# Mutating a minibinder against phytoene synthase

The target is phytoene synthase from Novosphingobium.

Target sequence: MEQTSSDLELSPPERLAVLYAPRRLQALWEGFLLLDRRLADAAREGRDPLMIQLRLAWWRDRFEQPAAQWPLGEPLLTVLRAWDDERAALRAMVDGWEARIVGEDGGTELGKARVEAVCALGRLSGVRPDDAVRRAAAEWLGLDPPGASPPILPGGLRPLVILRGMALREAAGRPGGPVREFLAILRLGLLGR

Starting binder sequence: MTLEEAEEQRELFARLLPEARRAADDNGDASDRRRRREEFIITSLEYLIELFAEEIERLRRAQ

Structure prediction before any mutation:
């Protein structure tokens, strides 16, 4: 498997969002966000379709095996070891990317897989996911229009509140410019809403 | 905000970033609370630089 994906880092907005989770839970968020970006890159337009399928299959095979069997040469798998009990959710993300690119399903399966992966992250964080978690994830990912008020979620899922807020403000054109955007995000991080 | 003002703000944050990183490195044995504060400051500067870079691009395109 290609080694260059290990050089990918979270973008500053993603990294800021992750900082609002308790330190012991940050790797769960980092792993999820990095994996999704790695799979998007593996399926990027312009790559050989056979190479796309081979790269996706490599990741799928890893998530069908316990983390103890994962090779040590891929740093993202090291970050993802905390996901061992929820490997099926990670595999579903690979399947969703394949359905989007090969199956041309418009991203339907991927959207569901991403929402279920956020629920799996909640379970790994000790949070029982409920309708609020699912709705916040769907709103973050653009699958559903935002509700009337921002969700109030446990601290381990504070990054979800922030990522949702960033996505909604981006869709609205970031009114008020960069300073107001920064302050709005700080408010979400501090207050949770 | 004018393009010139956005460029000046981005440059200010870009000059502050290495100083924040140096200060964090010098405090390697600091408490967990101080270490998290330093990480937050560094990440916030990186985010501000990105936000202003995007605003600069938007303003240049509007010319």
């Amino acid at each position: 498997m290609e080694q260059t994906s290990s050089d990918l880092e979270l973008s500053p907005p993603e990294r800021l969002a992750v900082l609002y989770a308790p330190r012991r839970l940050q790797a769960l968020w980092e792993g999820f966000l990095l994996l999704d970006r790695r799979l998007a890159d593996a399926a990027r337009e312009g790559r050989d379709p056979l190479m796309i399928q081979l790269r996706l299959a490599w990741w799928r095979d890893r998530f069908e095996q316990p983390a103890a069997q994962w090779p040590l040469g891929e740093p993202l798998l090291t970050v993802l070891r905390a996901w061992d009990d929820e490997r099926a959710a990670l595999r579903a993300m690979v399947d969703g990317w394949e359905a989007r690119i090969v199956g041309e399903d418009g991203g339907t399966e991927l959207g569901k897989a991403r929402v279920e992966a956020v629920c799996a992250l909640g379970r790994l964080s000790g949070v029982r996911p409920d309708d609020a978690v699912r709705r916040a994830a769907a709103e973050w990912l653009g699958l559903d229009p935002p509700g009337a008020s921002p969700p109030i979620l446990p601290g381990g899922l504070r990054p979800l509140v922030i990522l949702r807020g960033m996505a909604l403000r981006e869709a609205a054109g970031r009114p008020g410019g960069p300073v107001r955007e920064f302050l709005a995000i700080l408010r979400l991080g501090l207050l949770g809403r | 905000m004018t393009l010139e003002e956005a460029e000046e703000q981005r440059e200010l944050f870009a000059r502050l970033l290495p100083e924040a990183r140096r200060a964090a490195d010098d405090n390697g044995d600091a408490s967990d609370r101080r270490r998290r504060r330093e990480e937050f400051i560094i990440t916030s500067l990186e985010y501000l630089i990105e936000l202003f870079a995007e605003e600069i691009e938007r303003l240049r395109r509007a010319q």

All structures and binding effects here are model predictions, so experiments might show something different.

## Tyr47Met

The first design tests Tyr47Met, which hurts predicted binding. On the binder's second helix, Tyr47 rests against the target's Pro13, Leu16, Met166, Phe182 and Ile185. Methionine trades Met166 for Pro12 and keeps the rest, while binder Arg36 settles against target Arg23. A slim, flexible chain may fill this hydrophobic patch less well. The starting binder remains the parent sequence.

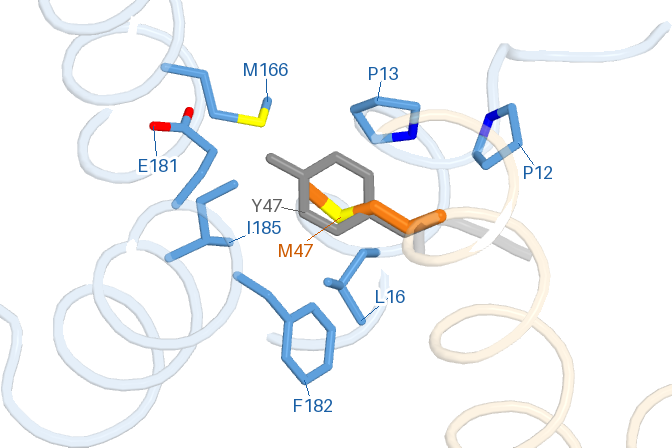
Tyr47Met, with the old side chain gray, the new one orange, and target residues including Leu16, Met166 and Phe182 blue. Throughout, dashed lines are the polar contacts of just the one model drawn; the text follows the consensus of the predictions, so the two can differ.

## Leu48Gly

In the Leu48Gly design, modelled binding is far weaker than in the parent sequence. Leu48 leans on the target's Phe182, and with glycine there the binder has no reliable placement. Glycine removes the hydrophobic side chain and may also loosen the second helix, so leucine stays.

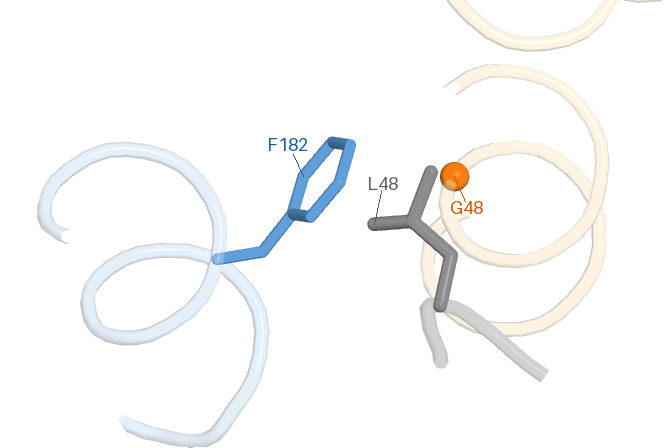
Leu48Gly beside the target's Phe182.

## Leu51Lys and Glu55Lys

With Leu51Lys and Glu55Lys in place, the binder is expected to hold the target much more loosely. Late in the second helix, Leu51 covers the target's Pro178, Glu181 and Phe182, and Glu55 also touches Pro178. The new complex is too uncertain to read. Burying a charge at position 51 is a plausible cost, but neither mutation is tested alone, and both are dropped.

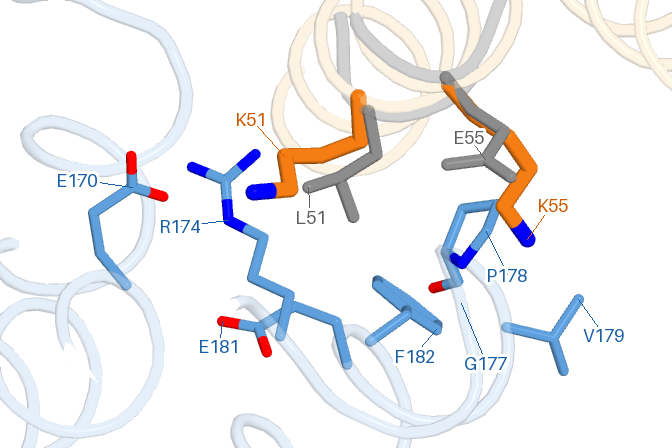
Leu51Lys and Glu55Lys overlaid on the parent structure, near target Pro178, Glu181 and Phe182.

## Arg35Ala, Glu46Ile and Glu54Ile

Arg35Ala, Glu46Ile and Glu54Ile come together, and predicted binding deteriorates sharply. In the parent sequence, Arg35 sits near the target's similarly charged Arg23, Glu46 touches its Pro12, and Glu54 forms a salt bridge with its Arg174. Isoleucine cannot make that bridge, but without a dependable bound structure the cause stays open. All three are discarded.

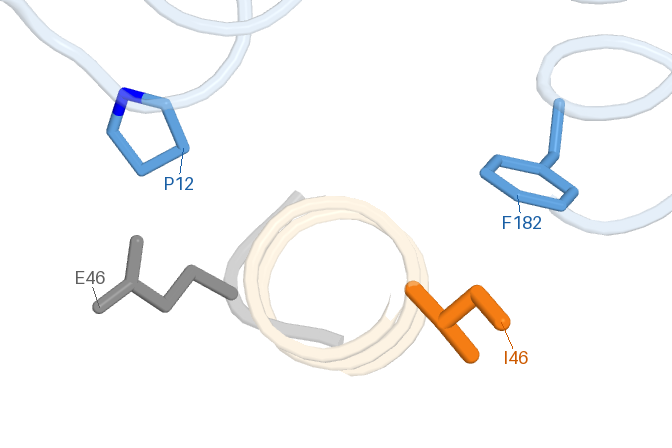
Glu46Ile overlaid on the parent structure, with target Pro12 and Phe182.

## Ser44Ala and Glu50Trp

Bearing Ser44Ala and Glu50Trp, the binder is predicted to bind far more strongly. Midway along the second helix, Ala44 keeps serine's contact with target Phe182 while shedding a polar hydroxyl. Trp50 lies against the target's Pro12 and Pro13, as glutamate does, and also reaches Arg174. Binder Glu46 leaves Pro12.

Aromatic rings pair well with proline and arginine, and alanine suits both a helix and a nonpolar neighbor, so either mutation could contribute. This design becomes the parent sequence.

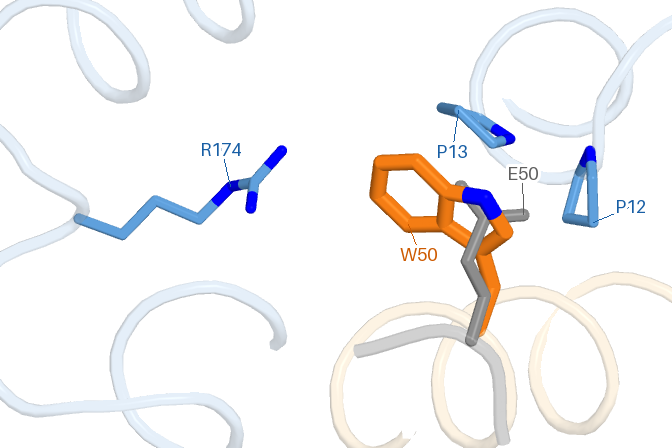
Glu50Trp with the target's Pro12, Pro13 and Arg174.

## Ala53Ser

The next design tries Ala53Ser, which helps computed binding. Neither residue at this second-helix position makes a lasting contact with the target, so the contacts do not explain the gain. Ser53 is carried forward.

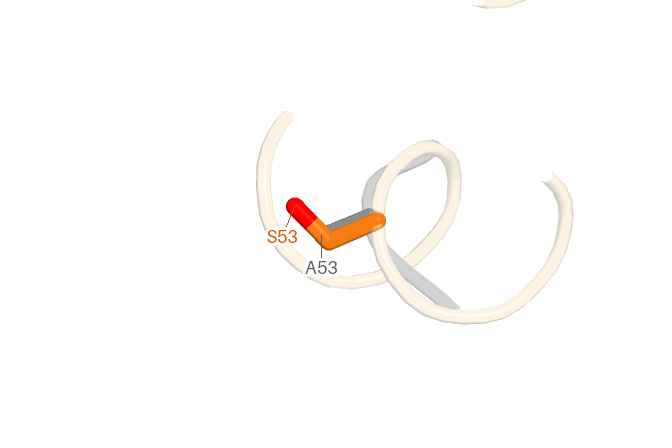
Ala53Ser, with no target residue near enough to draw.

## Arg34Glu, Arg36Glu and Glu54Gln

In the design with Arg34Glu, Arg36Glu and Glu54Gln, predicted binding is stronger than in the parent sequence. Arg36 only grazes the target's Arg23, whereas Glu36 forms a salt bridge with it. Gln54 gives up the bridge to target Arg174 and merely brushes it, and position 34 stays off the interface. Better charge matching near Arg23 could contribute, though the gain belongs to the set as a whole. All three are kept.

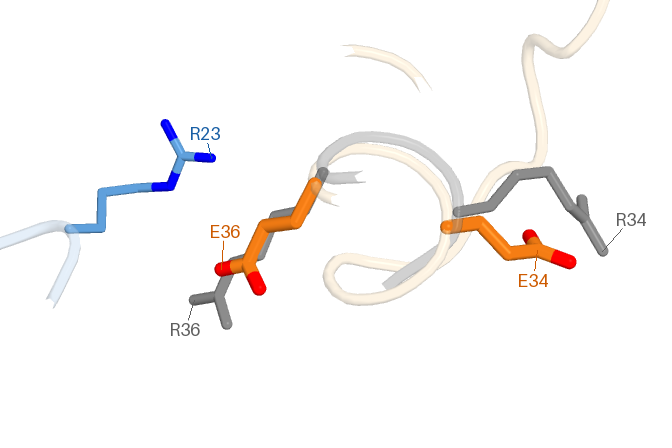
Arg36Glu and Arg34Glu with the target's Arg23.

## Glu46Gln, Tyr47Leu and Ile49Val

Once Glu46Gln, Tyr47Leu and Ile49Val are introduced, the modelled grip on the target loosens. Glu46 by now has a salt bridge to target Arg15, which glutamine reduces to a hydrogen bond. Leu47 falls short of target Met166, and binder Phe40 loses target Leu186. Position 49 has no stable contact either way. The lost charge pair, the reduced packing or both may be responsible, and the parent sequence stands.

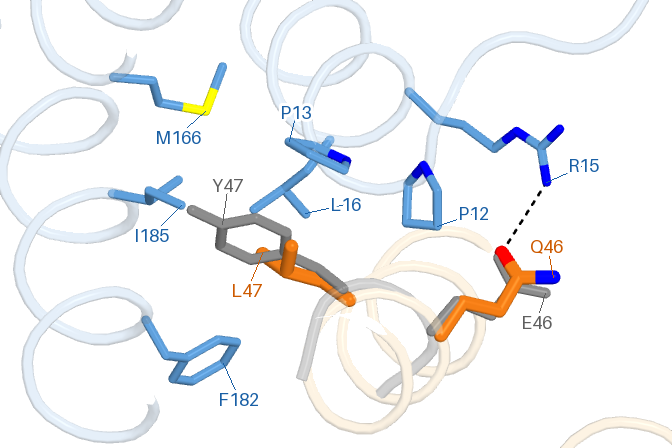
Tyr47Leu and Glu46Gln among target residues including Arg15, Leu16 and Met166.

## Arg58Lys

With Arg58Lys, predicted binding holds about steady. Near the end of the second helix, Arg58 has no regular partner on the target, while lysine hydrogen bonds to the backbone of target Gly173. Such a bond may do little more than replace one with water. Arg58 stays.

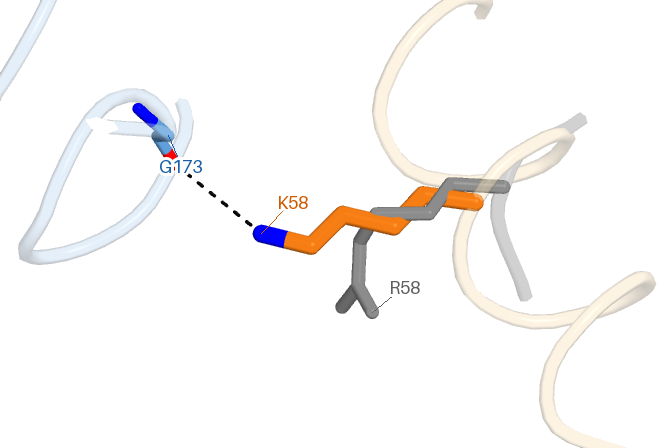
Arg58Lys with the target's Gly173.

## Leu12Phe and Tyr47Leu

Carrying Leu12Phe and Tyr47Leu, the binder is expected to bind with roughly unchanged strength. Position 12, on the binder's first helix, is off the interface before and after. Leu47 again misses target Met166, and binder Phe40 again loses Leu186. Those contacts therefore look dispensable, unless Phe12 compensates indirectly, and the earlier setback with Leu47 may owe more to Glu46Gln or Ile49Val. Neither mutation is kept.

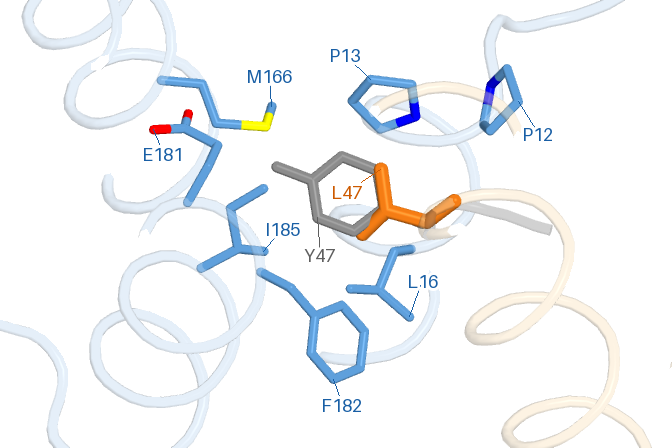
Tyr47Leu among target residues including Leu16, Met166, Phe182 and Ile185.

## Glu36Arg and Phe52Tyr

This design pairs Glu36Arg with Phe52Tyr, which together neither help nor hurt predicted binding appreciably. Arg36 replaces the salt bridge to target Arg23 with a nearby like charge. Tyr52 keeps target Pro178 but loses Val179. Both changes look unfavorable, so the contacts do not account for the result, which suggests that this bridge matters little by itself. The parent sequence is unchanged.

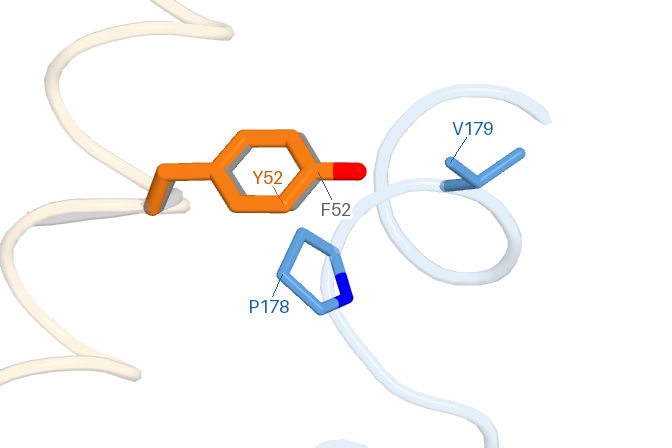
Phe52Tyr with the target's Pro178 and Val179.

## Asp32Arg

In the Asp32Arg design, computed binding is about as strong as in the parent sequence. Early in the second helix, Asp32 pairs with target Arg23 in the starting complex, but it no longer has a persistent contact, and arginine gains none. That may be why reversing the charge is tolerated. Asp32 is retained.

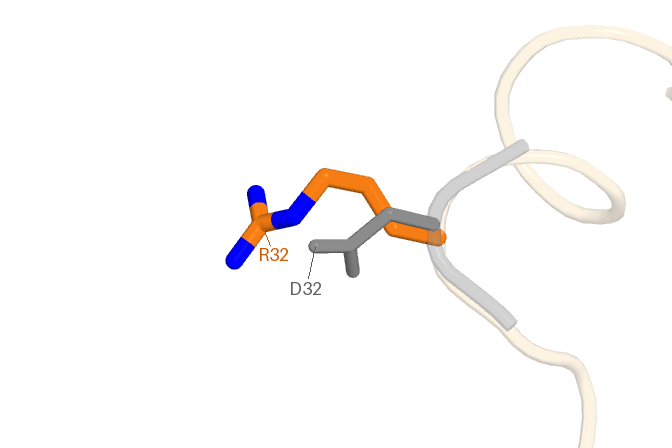
Asp32Arg, with no target residue within drawing range.

## Tyr47Phe, Leu48Met and Phe52Leu

With Tyr47Phe, Leu48Met and Phe52Leu installed, the binder is predicted to bind more loosely. Phe47 keeps most of tyrosine's neighbors but loses target Pro12, and Leu52 keeps Pro178 but loses Val179. Met48 extends beyond target Phe182 to Pro178 and Val179, and the binder's Met1 also meets Pro178. Touching more residues need not mean a snugger fit, though no single mutation can be blamed. The design is set aside.

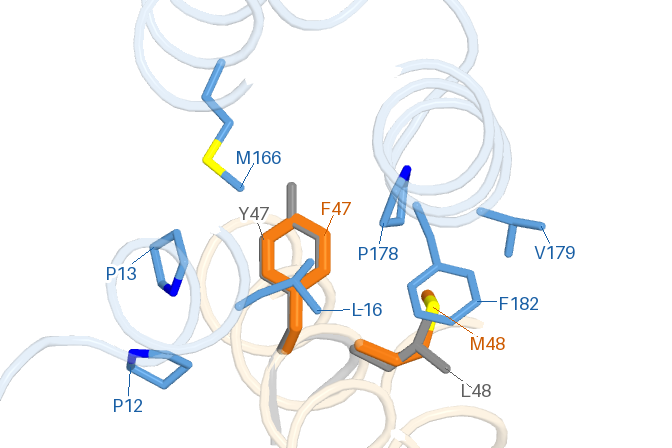
Tyr47Phe and Leu48Met with target residues including Pro12, Pro178, Val179 and Phe182.

## Phe52Tyr

With Phe52Tyr alone, modelled binding stays about level with the parent sequence. The ring still rests on target Pro178 and again loses Val179, so the added hydroxyl appears tolerated. This also supports reading Glu36Arg as nearly neutral in the earlier pair. Phe52 stays.

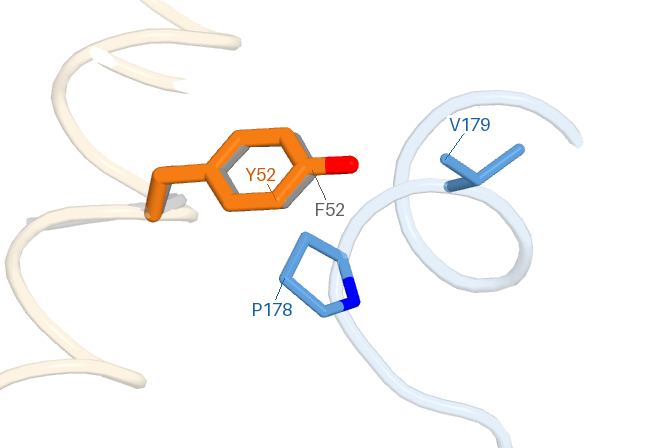
Phe52Tyr beside target Pro178 and Val179.

## Pro18Ala

Bearing Pro18Ala, the binder is expected to bind more strongly. Neither residue at this first-helix position steadily touches the target, and binder Phe40 even loses target Leu186, so the contacts offer no explanation. Proline interrupts helical hydrogen bonding, and alanine may steady the binder's fold. Ala18 joins the parent sequence.

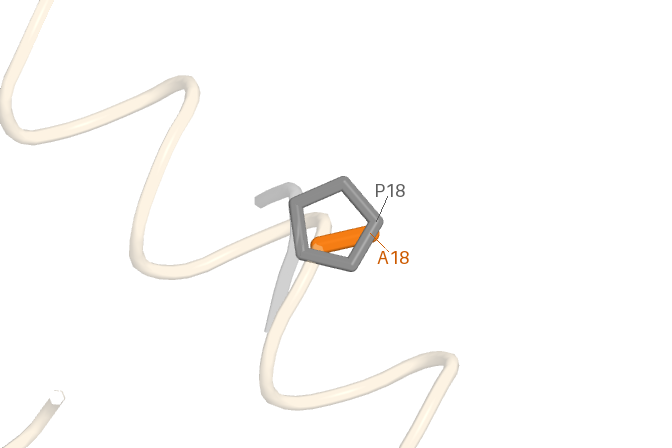
Pro18Ala, with no target residue close enough to show.

## Thr43Leu

This design tests Thr43Leu, which hurts predicted binding. On the second helix, both threonine and leucine nestle against the target's Arg15, Leu16 and Leu19, and binder Phe40 now touches Leu19 too. The contacts show no obvious penalty, although the larger leucine may crowd the site. Thr43 is retained.

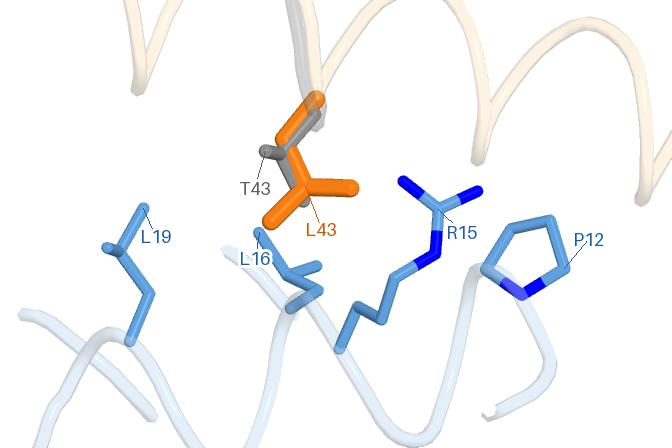
Thr43Leu with the target's Pro12, Arg15, Leu16 and Leu19.

## The resulting binder

The best design combines Pro18Ala, Arg34Glu, Arg36Glu, Ser44Ala, Glu50Trp, Ala53Ser and Glu54Gln. Its predicted binding is far better than the starting binder's, and its interface is modelled with confidence.

Final sequence: MTLEEAEEQRELFARLLAEARRAADDNGDASDREREREEFIITALEYLIWLFSQEIERLRRAQ

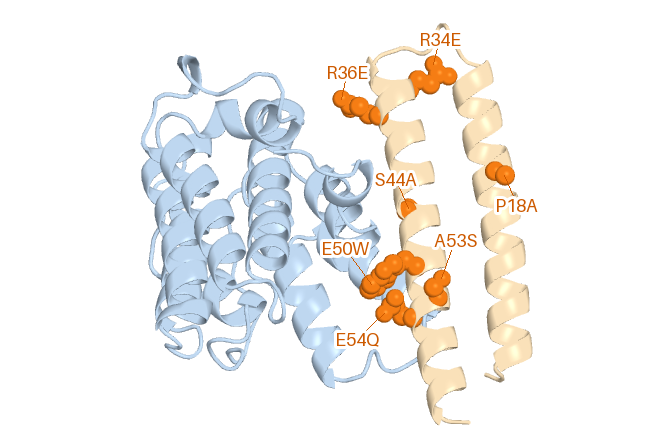
The final complex, with the target pale blue, the binder pale orange, and side chains that differ from the start as orange spheres.

## What this target wants

The predictions favor a largely hydrophobic face on the binder's second helix. Ala44, Tyr47, Leu48 and Leu51 surround the target's Phe182, while Phe40 and Thr43 cover its Leu16. Phenylalanine or tyrosine serves at position 52, against target Pro178. The largest gain comes from pairing a small alanine at 44 with a broad tryptophan at 50, beside the target's Pro12, Pro13 and Arg174.

Around that face, binder Glu46 complements target Arg15, and Glu36 and Glu39 complement target Arg23, although the bridge from 36 seems optional. Positions off the interface count too, with alanine favored at 18 and serine at 53.

The predictions argue against glycine at 48, methionine at 47 and leucine at 43. They also disfavor, as combinations, lysines at 51 and 55, nonpolar replacements at 35, 46 and 54, Gln46 with Leu47 and Val49, and Phe47 with Met48 and Leu52.